# Fitting an antibody to a greasy, positively charged site on a DUF1659 protein

A surface that mixes hydrocarbon with charge makes two demands on a binder. Nonpolar side chains must be covered closely enough to displace water, while charged ones need either a polar partner or continued access to solvent. The site studied here, on a DUF1659 domain-containing protein from Lactobacillus, posed both problems, with phenylalanines and aliphatic residues lying near lysines and an arginine. The binder was an antibody Fv, made of heavy and light variable domains.

Target sequence: MKTNLVEQSVKFGFSGAKYKDNLKERTFKNLKLDADAQKVAQVGRALSTLQKDDGLQSAMLIQHHELELDANE

Starting design: VH: EVQLLESGGGLVQPGGSLRLSCAASGFTFSSSDMGWVRQAPGKGLEWVSSIIEIVEADYYADSVKGRFTISRDNSKNTLYLQMNSLRAEDTAVYYCAKSLLGPGYNFIDYWGQGTLVTVSS VL: DIQMTQSPSSLSASVGDRVTITCRASQYIDDDLNWYQQKPGKAPKLLIYSADTLQSGVPSRFSGSGSGTDFTLTISSLQPEDFATYYCQQDYDPEWTFGQGTKVEIK

Structure prediction before any mutation:
């Protein structure tokens, strides 16, 4: 059975004293489908350095795959 | 002083095309998320499109998806909106909008004065 | 798509009145809610971001509260220059959806 990646998004958790409970979650939909987990983590770290005292606490890559159904299966 | 100046609006027939430009100055253009918000005469604000540079992603309202294309040229400090297959309901003032790039706050901190697009037969 | 619903659509009040405008999100948006003021013929102006943080230069009679799905903009003592339309806007995702607006008229 063949699968095709059709959508991916990432949810970042950013740490910082200015945020409620010291955590701000941000979701970015419609990421380029060729972005792998390592590149996504590098983007999250880069985003965390744009404001003072922020850090990257977590990153979750969310992928949707379409199953290609064969007429004989 | 932050300035956003829209241009390219005008009168166009249904099915036609326009390209809006937003010339930006007074801030580091590449460190800001950008977008377009429109307002039909006598109506409220409607988000049209956003471009989030660092994640290399473009976002569109369902009403314009497939017809409008947002882009930016960092060497010219300019944001664009290519509008194709225009419809009467696209008639609006189009505002260029800037927000702070970063994980925390993505509020629109500066707005342009707007450019009027009228789609009429 | 996150939908933002403002209430009321319009109101009339006297100078000195306390005015309250509400905004409800169709899903949880944390405190990622901003308020804008727009006067006729002008571009919108940011008043409050992150639900309760006052933008620089905005008079202290404006305040915001709420989190999750229910948010409130309050003007503690309405002034003649506060005649405007007010919009809430979510920035929980990159789609920046707006409420339909609340028109405030001074009696």
């Amino acid at each position: 059975m063949k699968t095709n990646l059709v959508e991916q998004s990432v949810k970042f958790g950013f740490s910082g004293a200015k945020y409620k409970d010291n955590l701000k979650e941000r979701t970015f939909k419609n990421l380029k489908l060729d972005a792998d987990a390592q590149k996504v983590a590098q983007v999250g770290r880069a985003l965390s350095t744009l404001q003072k005292d922020d850090g990257l606490q977590s990153a979750m890559l969310i992928q949707h795959h379409e199953l290609e159904l064969d007429a004989n299966e | 002083e932050v300035q956003l100046l829209e241009s390219g609006g005008g009168l166009v027939q249904p099915g036609g095309s326009l390209r809006l430009s937003c010339a930006a100055s007074g801030f580091t253009f590449s460190s800001s998320d950008m977008g377009w918000v429109r307002q039909a005469p006598g109506k409220g604000l409607e988000w049209v499109s956003s471009i989030i540079e660092i994640v290399e992603a473009d976002y569109y309202a369902d009403s314009v998806k497939g017809r409008f294309t947002i882009s930016r040229d960092n060497s010219k400090n300019t944001l664009y909106l290519q509008m194709n297959s225009l419809r009467a309901e696209d008639t609006a003032v189009y505002y260029c909008a800037k927000s702070l790039l970063g994980p925390g706050y993505n509020f629109i901190d500066y707005w342009g004065q707007g450019t009027l697009v009228t789609v009429s037969s | 798509d996150i939908q933002m619903t403002q209430s009321p659509s319009s109101l009339s009040a006297s100078v000195g009145d306390r005015v309250t405008i509400t905004c409800r999100a169709s899903q949880y948006i944390d405190d990622d809610l901003n308020w804008y003021q727009q006067k006729p013929g002008k571009a919108p102006k940011l008043l409050i971001y992150s639900a309760d943080t006052l933008q620089s230069g905005v008079p202290s009679r404006f305040s915001g509260s709420g989190s999750g799905t229910d948010f409130t903009l309050t003007i503690s003592s309405l002034q003649p220059e506060d005649f405007a339309t007010y919009y809430c806007q979510q920035d929980y995702d990159p789609e920046w959806t707006f409420g339909q607006g609340t028109k405030v008229e001074i009696k």

All structures and binding outcomes described here were computed, and none was measured. Residues are numbered sequentially along each chain rather than by an antibody convention. Binder residues are marked heavy or light, as are the edits made to them.

In the starting model, heavy I52, I54 and V55 of CDR-H2 together covered target F28, on a strand, and the helical residues V43, A46 and L47. In CDR-H3, heavy L101 touched target L50, and heavy P103 lay against target F14, L47, Q51 and D54. Salt bridges joined heavy E56 to target K32, light D30, D31 and D32 to target K24, and light D93 to target K29. Each mutant was compared with the baseline, meaning the best design up to that point.

## Heavy V55L

Heavy V55L left predicted binding about where it was. The valine in CDR-H2 had rested on target F28 and V43. Leucine, longer by a carbon, kept these partners and reached target L31, while heavy I54 picked up target V43. The added nonpolar contact brought no clear advantage, and the starting design remained the baseline.

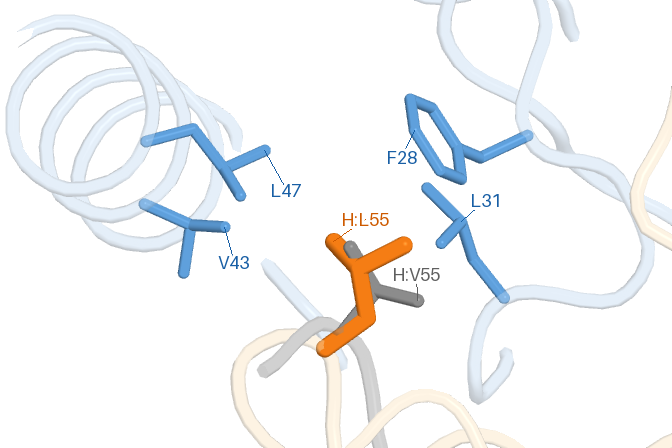
Heavy V55L is shown with target F28, L31, V43 and L47, with the old side chain in gray, the new one in orange and target residues in blue. The close-ups each come from a single predicted structure, whose polar contacts are dashed; the discussion ignores those that don't recur across predictions.

## Heavy I54M

The heavy I54M mutant was expected to bind much like the baseline. Flexible, unbranched methionine met the same target helix residues as isoleucine, A46 and L47, and elsewhere heavy N106 settled against target R26. One hydrophobic side chain apparently served as well as the other, and the edit was not kept.

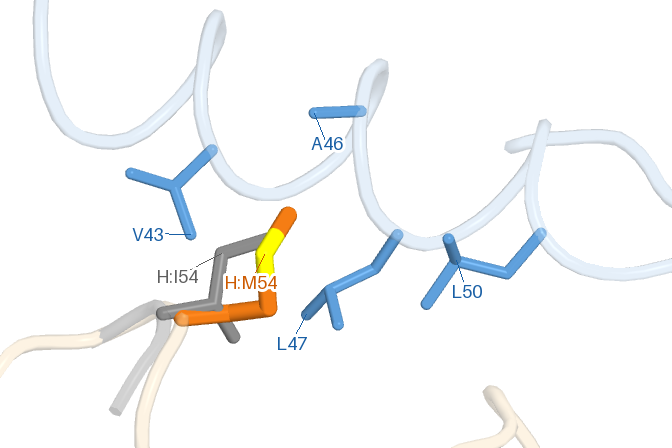
Heavy I54M is shown with target V43, A46, L47 and L50.

## Heavy I54F and heavy V55I

Combining heavy I54F with heavy V55I produced neither a predicted gain nor a loss. The phenylalanine held on to target L47 but exchanged A46 for V43. Isoleucine at heavy 55 reproduced valine's contacts with target F28 and V43, and heavy N106 again met target R26. The patch seemed to accommodate this extra bulk without rewarding it, so the baseline stood.

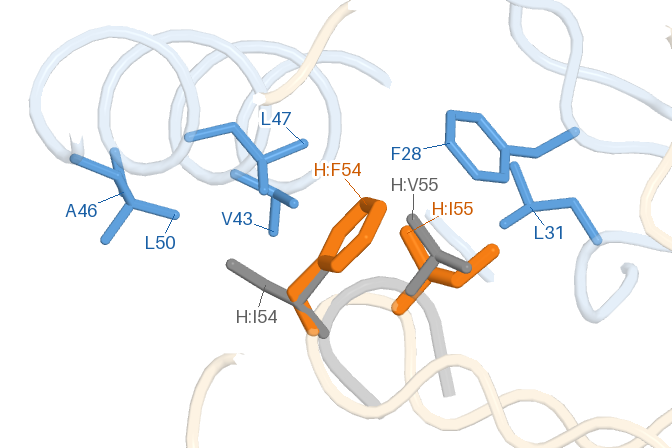
Heavy I54F and V55I are shown with target F28, L31, V43, A46, L47 and L50.

## Heavy I52T and heavy N106Q

Heavy I52T together with heavy N106Q performed on a par with the baseline in silico. The isoleucine had leaned on target F28, whereas the asparagine in CDR-H3 had only grazed target R26. Neither replacement could be placed reliably in the model, so the contacts offered no explanation. Both edits were dropped.

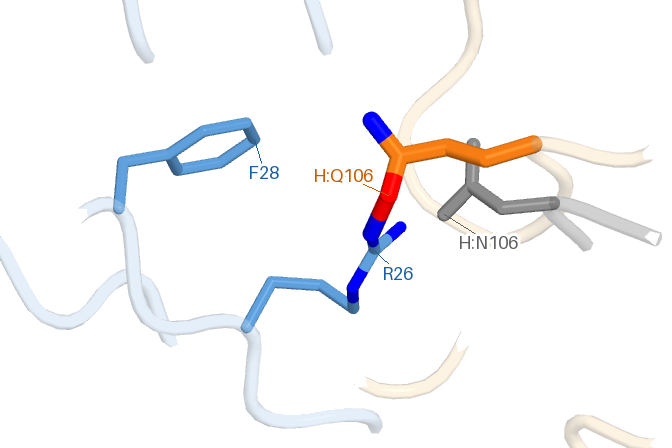
Heavy N106Q is shown with target R26 and F28.

## Heavy I54M and heavy A57I

The mutant carrying heavy I54M and heavy A57I was expected to be a stronger binder. Methionine again covered target A46 and L47. The alanine in CDR-H2 had scarcely reached target K29 and N30, but isoleucine extended to L31 in the target loop. In CDR-H3, heavy Y105 gained contact with target K18, and heavy N106 with target R26.

Since heavy I54M alone had made no clear difference, the comparison pointed to heavy A57I, at least in the presence of the methionine. The larger side chain plausibly buried a leucine surface that alanine had left uncovered. Both edits entered the baseline.

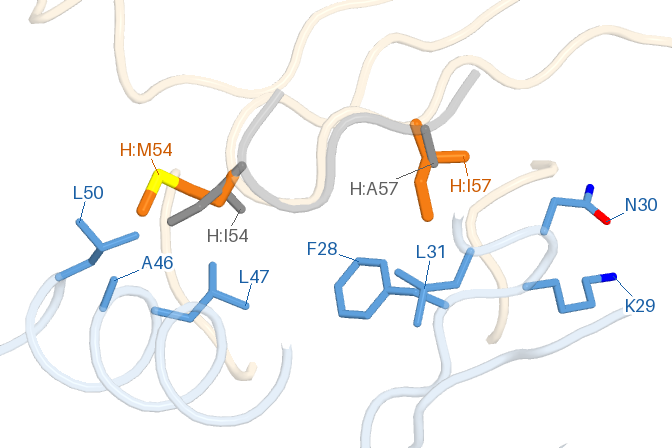
Heavy I54M and A57I are shown with target F28, K29, N30, L31, A46, L47 and L50.

## Heavy V55L with heavy M54 and I57 in place

On this baseline, heavy V55L gave a predicted gain. Valine now touched only target F28, whereas leucine spanned target V10, F12, F28 and V43. Heavy I57 added contact with target N30. Target R26 lost its contact with heavy N106 but acquired a salt bridge to light D32 and a backbone hydrogen bond with light D91.

The same edit had been neutral in the starting design, where leucine reached toward target L31. With heavy I57 now against that residue, leucine may have been directed toward target V10 and F12 instead. An edit's value can thus depend on its neighbors. Heavy L55 was carried forward.

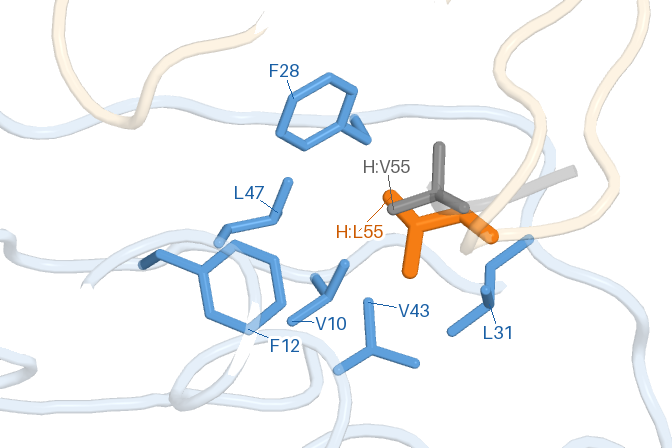
Heavy V55L is shown with target V10, F12, F28, L31, V43 and L47.

## Heavy G104I

No appreciable change in affinity was predicted for heavy G104I. The glycine in CDR-H3 had made backbone hydrogen bonds with target Y19 and R26. Isoleucine retained the bond to R26, lost that to Y19 and laid its side chain against target F14 and Q51. The new packing may simply have offset the lost polar interaction, and glycine stayed.

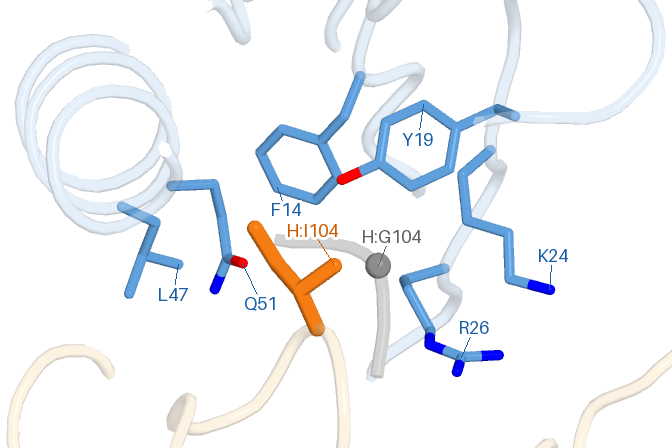
Heavy G104I is shown with target F14, Y19, K24, R26, L47 and Q51.

## Heavy Y59R and light Y92A

The mutant with heavy Y59R and light Y92A underperformed in silico. The CDR-H2 tyrosine had both packed against target K29 and hydrogen-bonded to its backbone, whereas arginine only touched target N30. In CDR-L3, alanine lost the tyrosine's marginal contact with target R26. Light D32 and D91 also let go of R26, although heavy Y105 gained a backbone hydrogen bond with it and heavy L55 reached target L31.

Removing a well-seated tyrosine and bringing positive charge near a lysine was a plausible cause, but the paired edits could not be separated. Neither was retained.

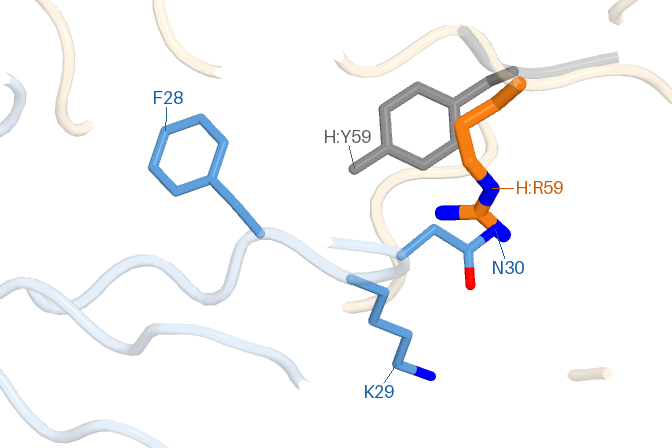
Heavy Y59R is shown with target F28, K29 and N30.

## Light Y92R

Light Y92R was essentially neutral for predicted binding. Tyrosine had only brushed target R26, and arginine found no lasting partner. The salt bridges from light D32 and D91 to R26 disappeared, as did the packing of light E95 on target K29. In exchange, heavy N106 packed against R26 and hydrogen-bonded to it, and light D31 paired with target K20.

The polar network seemed able to trade partners at little cost. This result also cast more suspicion on heavy Y59R in the preceding mutant, without settling the matter. The baseline was unchanged.

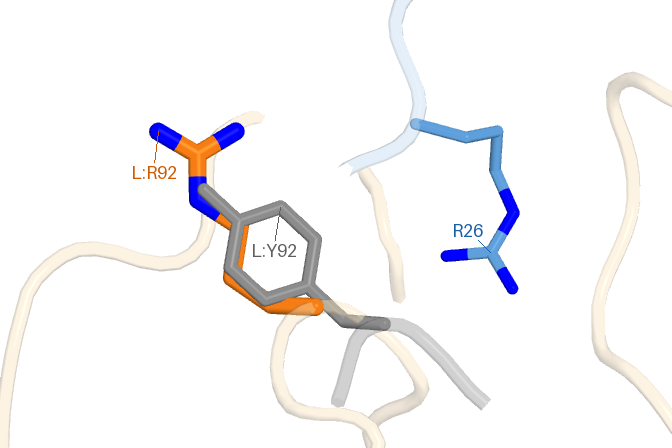
Light Y92R is shown with target R26.

## Light D32E

With light D32E, expected affinity stayed level. Aspartate in CDR-L1 had bridged target K24 and R26, while the longer glutamate paired with K24 alone and packed along it. Heavy Y105 shifted from target Y19 to Q51. Preserving the charge at a longer reach offered no evident benefit, and aspartate was kept.

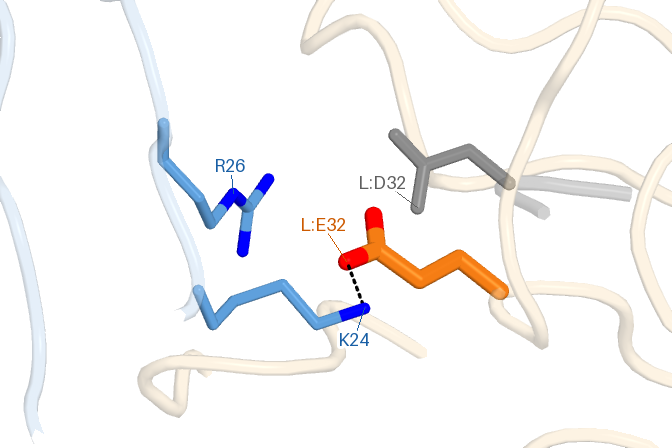
Light D32E is shown with target K24 and R26.

## Heavy S99M

Heavy S99M was expected to enhance affinity by a large margin. Neither serine nor methionine at this position, near the base of CDR-H3, made steady contact with the target. The differences lay elsewhere: heavy L101 gained target F28, heavy G102 formed a backbone hydrogen bond with target R26, and heavy M54 reached target V43. Heavy I52 withdrew from target F28, and heavy Y105 from target Y19.

Methionine may have filled space within the antibody and supported a better-fitting loop conformation, though the contacts did not establish that mechanism. The mutant became the baseline.

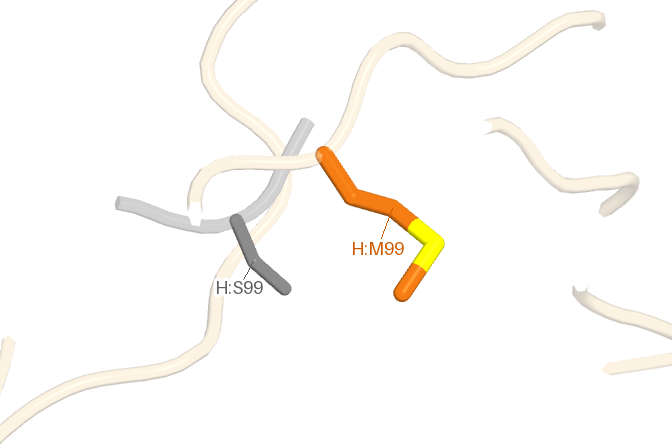
Heavy S99M is shown with no target residue near enough to be drawn.

## Light D31Q

The light D31Q mutant matched the baseline in silico. Neutral glutamine gave up the aspartate's salt bridge with target K24 and made no stable contact in its place. Light D30 and D32 still paired with that lysine, which probably made this CDR-L1 charge dispensable. The edit was not adopted.

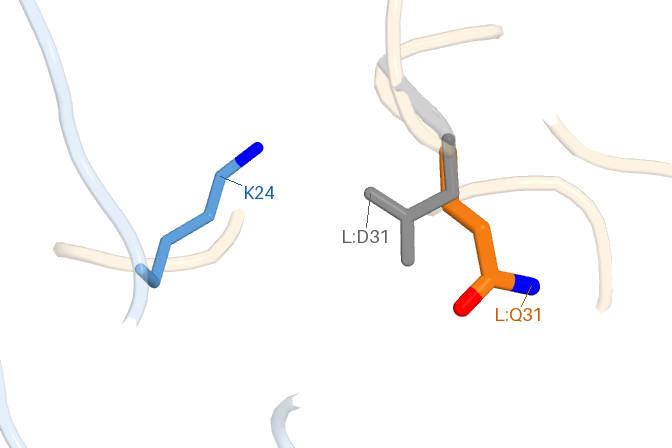
Light D31Q is shown with target K24.

## Heavy P103M

A large predicted loss followed heavy P103M. Proline in CDR-H3 had nestled against target F14, L47 and Q51, with a backbone hydrogen bond to target R26. Methionine retained only Q51. The contacts of heavy L101 with target F28, heavy G102 with target R26 and heavy M54 with target V43 also vanished.

New contacts from heavy M54 to target A46, heavy G104 to target R26 and heavy Y105 to target Y19 evidently did not compensate. Hydrophobicity alone seemed insufficient, perhaps because proline's ring also restrains the backbone. Proline was retained.

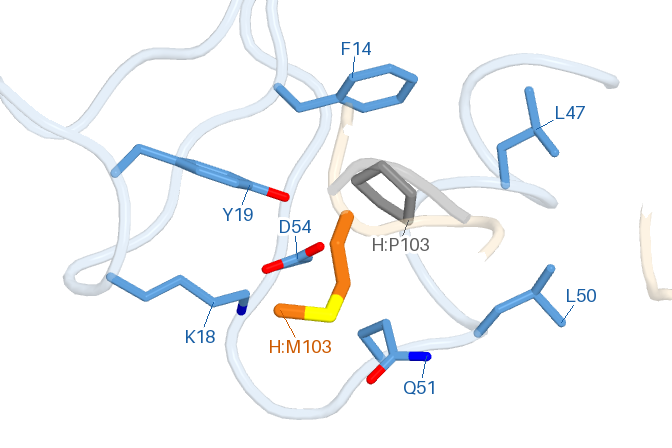
Heavy P103M is shown with target F14, K18, Y19, L47, L50, Q51 and D54.

## Heavy P103R

The heavy P103R mutant was expected to be a weaker binder. Arginine abandoned proline's partners and lay against target Y19. Heavy L101 moved from target F28 to L50, and the backbone hydrogen bonds of heavy G102 with target R26 and heavy G104 with target Q51 were lost. Heavy I52 regained target F28, and heavy Y105 met target R26.

Charged arginine cost less than nonpolar methionine, so charge was unlikely to be the main problem. Both had vacated target F14 and L47 and disturbed neighboring contacts, which suggested that proline's shape mattered. The baseline held.

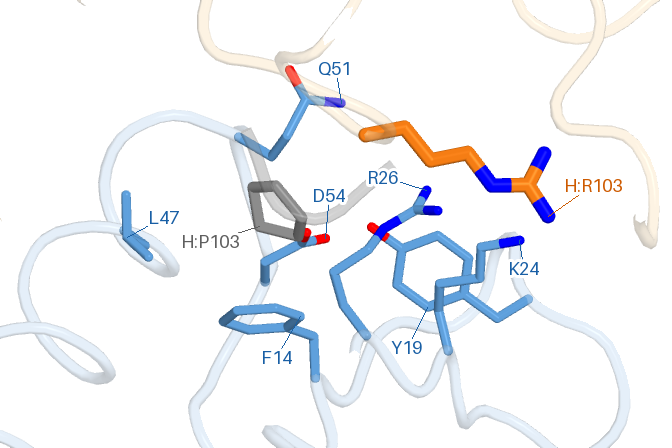
Heavy P103R is shown with target F14, Y19, K24, R26, L47, Q51 and D54.

## Heavy Y105F

Predicted binding was indifferent to heavy Y105F. Either ring rested on target Q51, and the mutant added contacts from heavy M54 to target A46 and heavy L55 to target V10. The hydroxyl of this CDR-H3 tyrosine appeared to contribute little, and the edit was not kept.

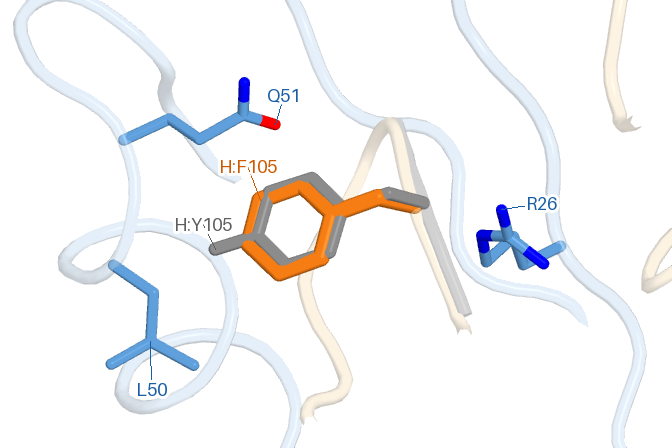
Heavy Y105F is shown with target R26, L50 and Q51.

## The resulting design

The best design carried heavy I54M, V55L, A57I and S99M, with the light chain unchanged. Its interface was modeled with confidence, and it was expected to be a far stronger binder than the starting design.

Final design: VH: EVQLLESGGGLVQPGGSLRLSCAASGFTFSSSDMGWVRQAPGKGLEWVSSIIEMLEIDYYADSVKGRFTISRDNSKNTLYLQMNSLRAEDTAVYYCAKMLLGPGYNFIDYWGQGTLVTVSS VL: DIQMTQSPSSLSASVGDRVTITCRASQYIDDDLNWYQQKPGKAPKLLIYSADTLQSGVPSRFSGSGSGTDFTLTISSLQPEDFATYYCQQDYDPEWTFGQGTKVEIK

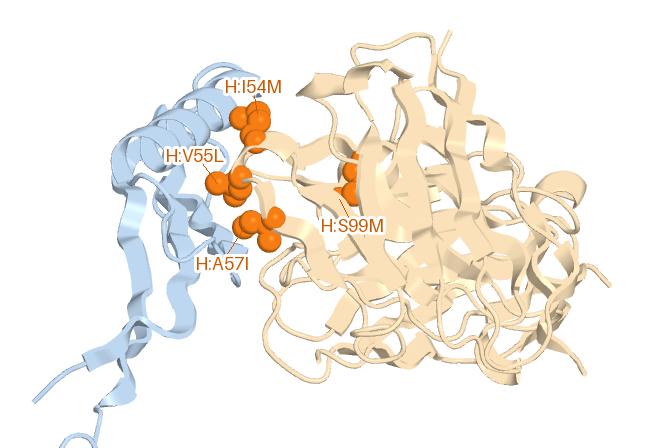
The final complex is shown with the target in pale blue, the binder in pale orange and the side chains that differ from the start as orange spheres.

## What this target asked of a binder

The predictions favored broad nonpolar coverage by CDR-H2, with heavy L55 against target F12, F28 and V43, and heavy I57 against target N30 and L31. Heavy 54 accepted several hydrophobic side chains. In CDR-H3, they favored proline at heavy 103 against target F14, L47 and Q51, flanked by glycines making backbone hydrogen bonds, with heavy L101 on target F28 and L47. Methionine was strongly preferred to serine at heavy 99, apparently for an indirect reason.

Acidic side chains complemented the target's positive charges: heavy E56 at target K32, light D30, D31 and D32 at K24, light D32 and D91 at R26, and light D93 and E95 at K29. The light-chain pairings that were disturbed seemed individually expendable. The predictions argued against replacing heavy P103 with a long, flexible side chain and, less certainly, against exchanging heavy Y59 beside target K29 for arginine. Extra bulk or extra contacts alone did not reliably improve predicted binding.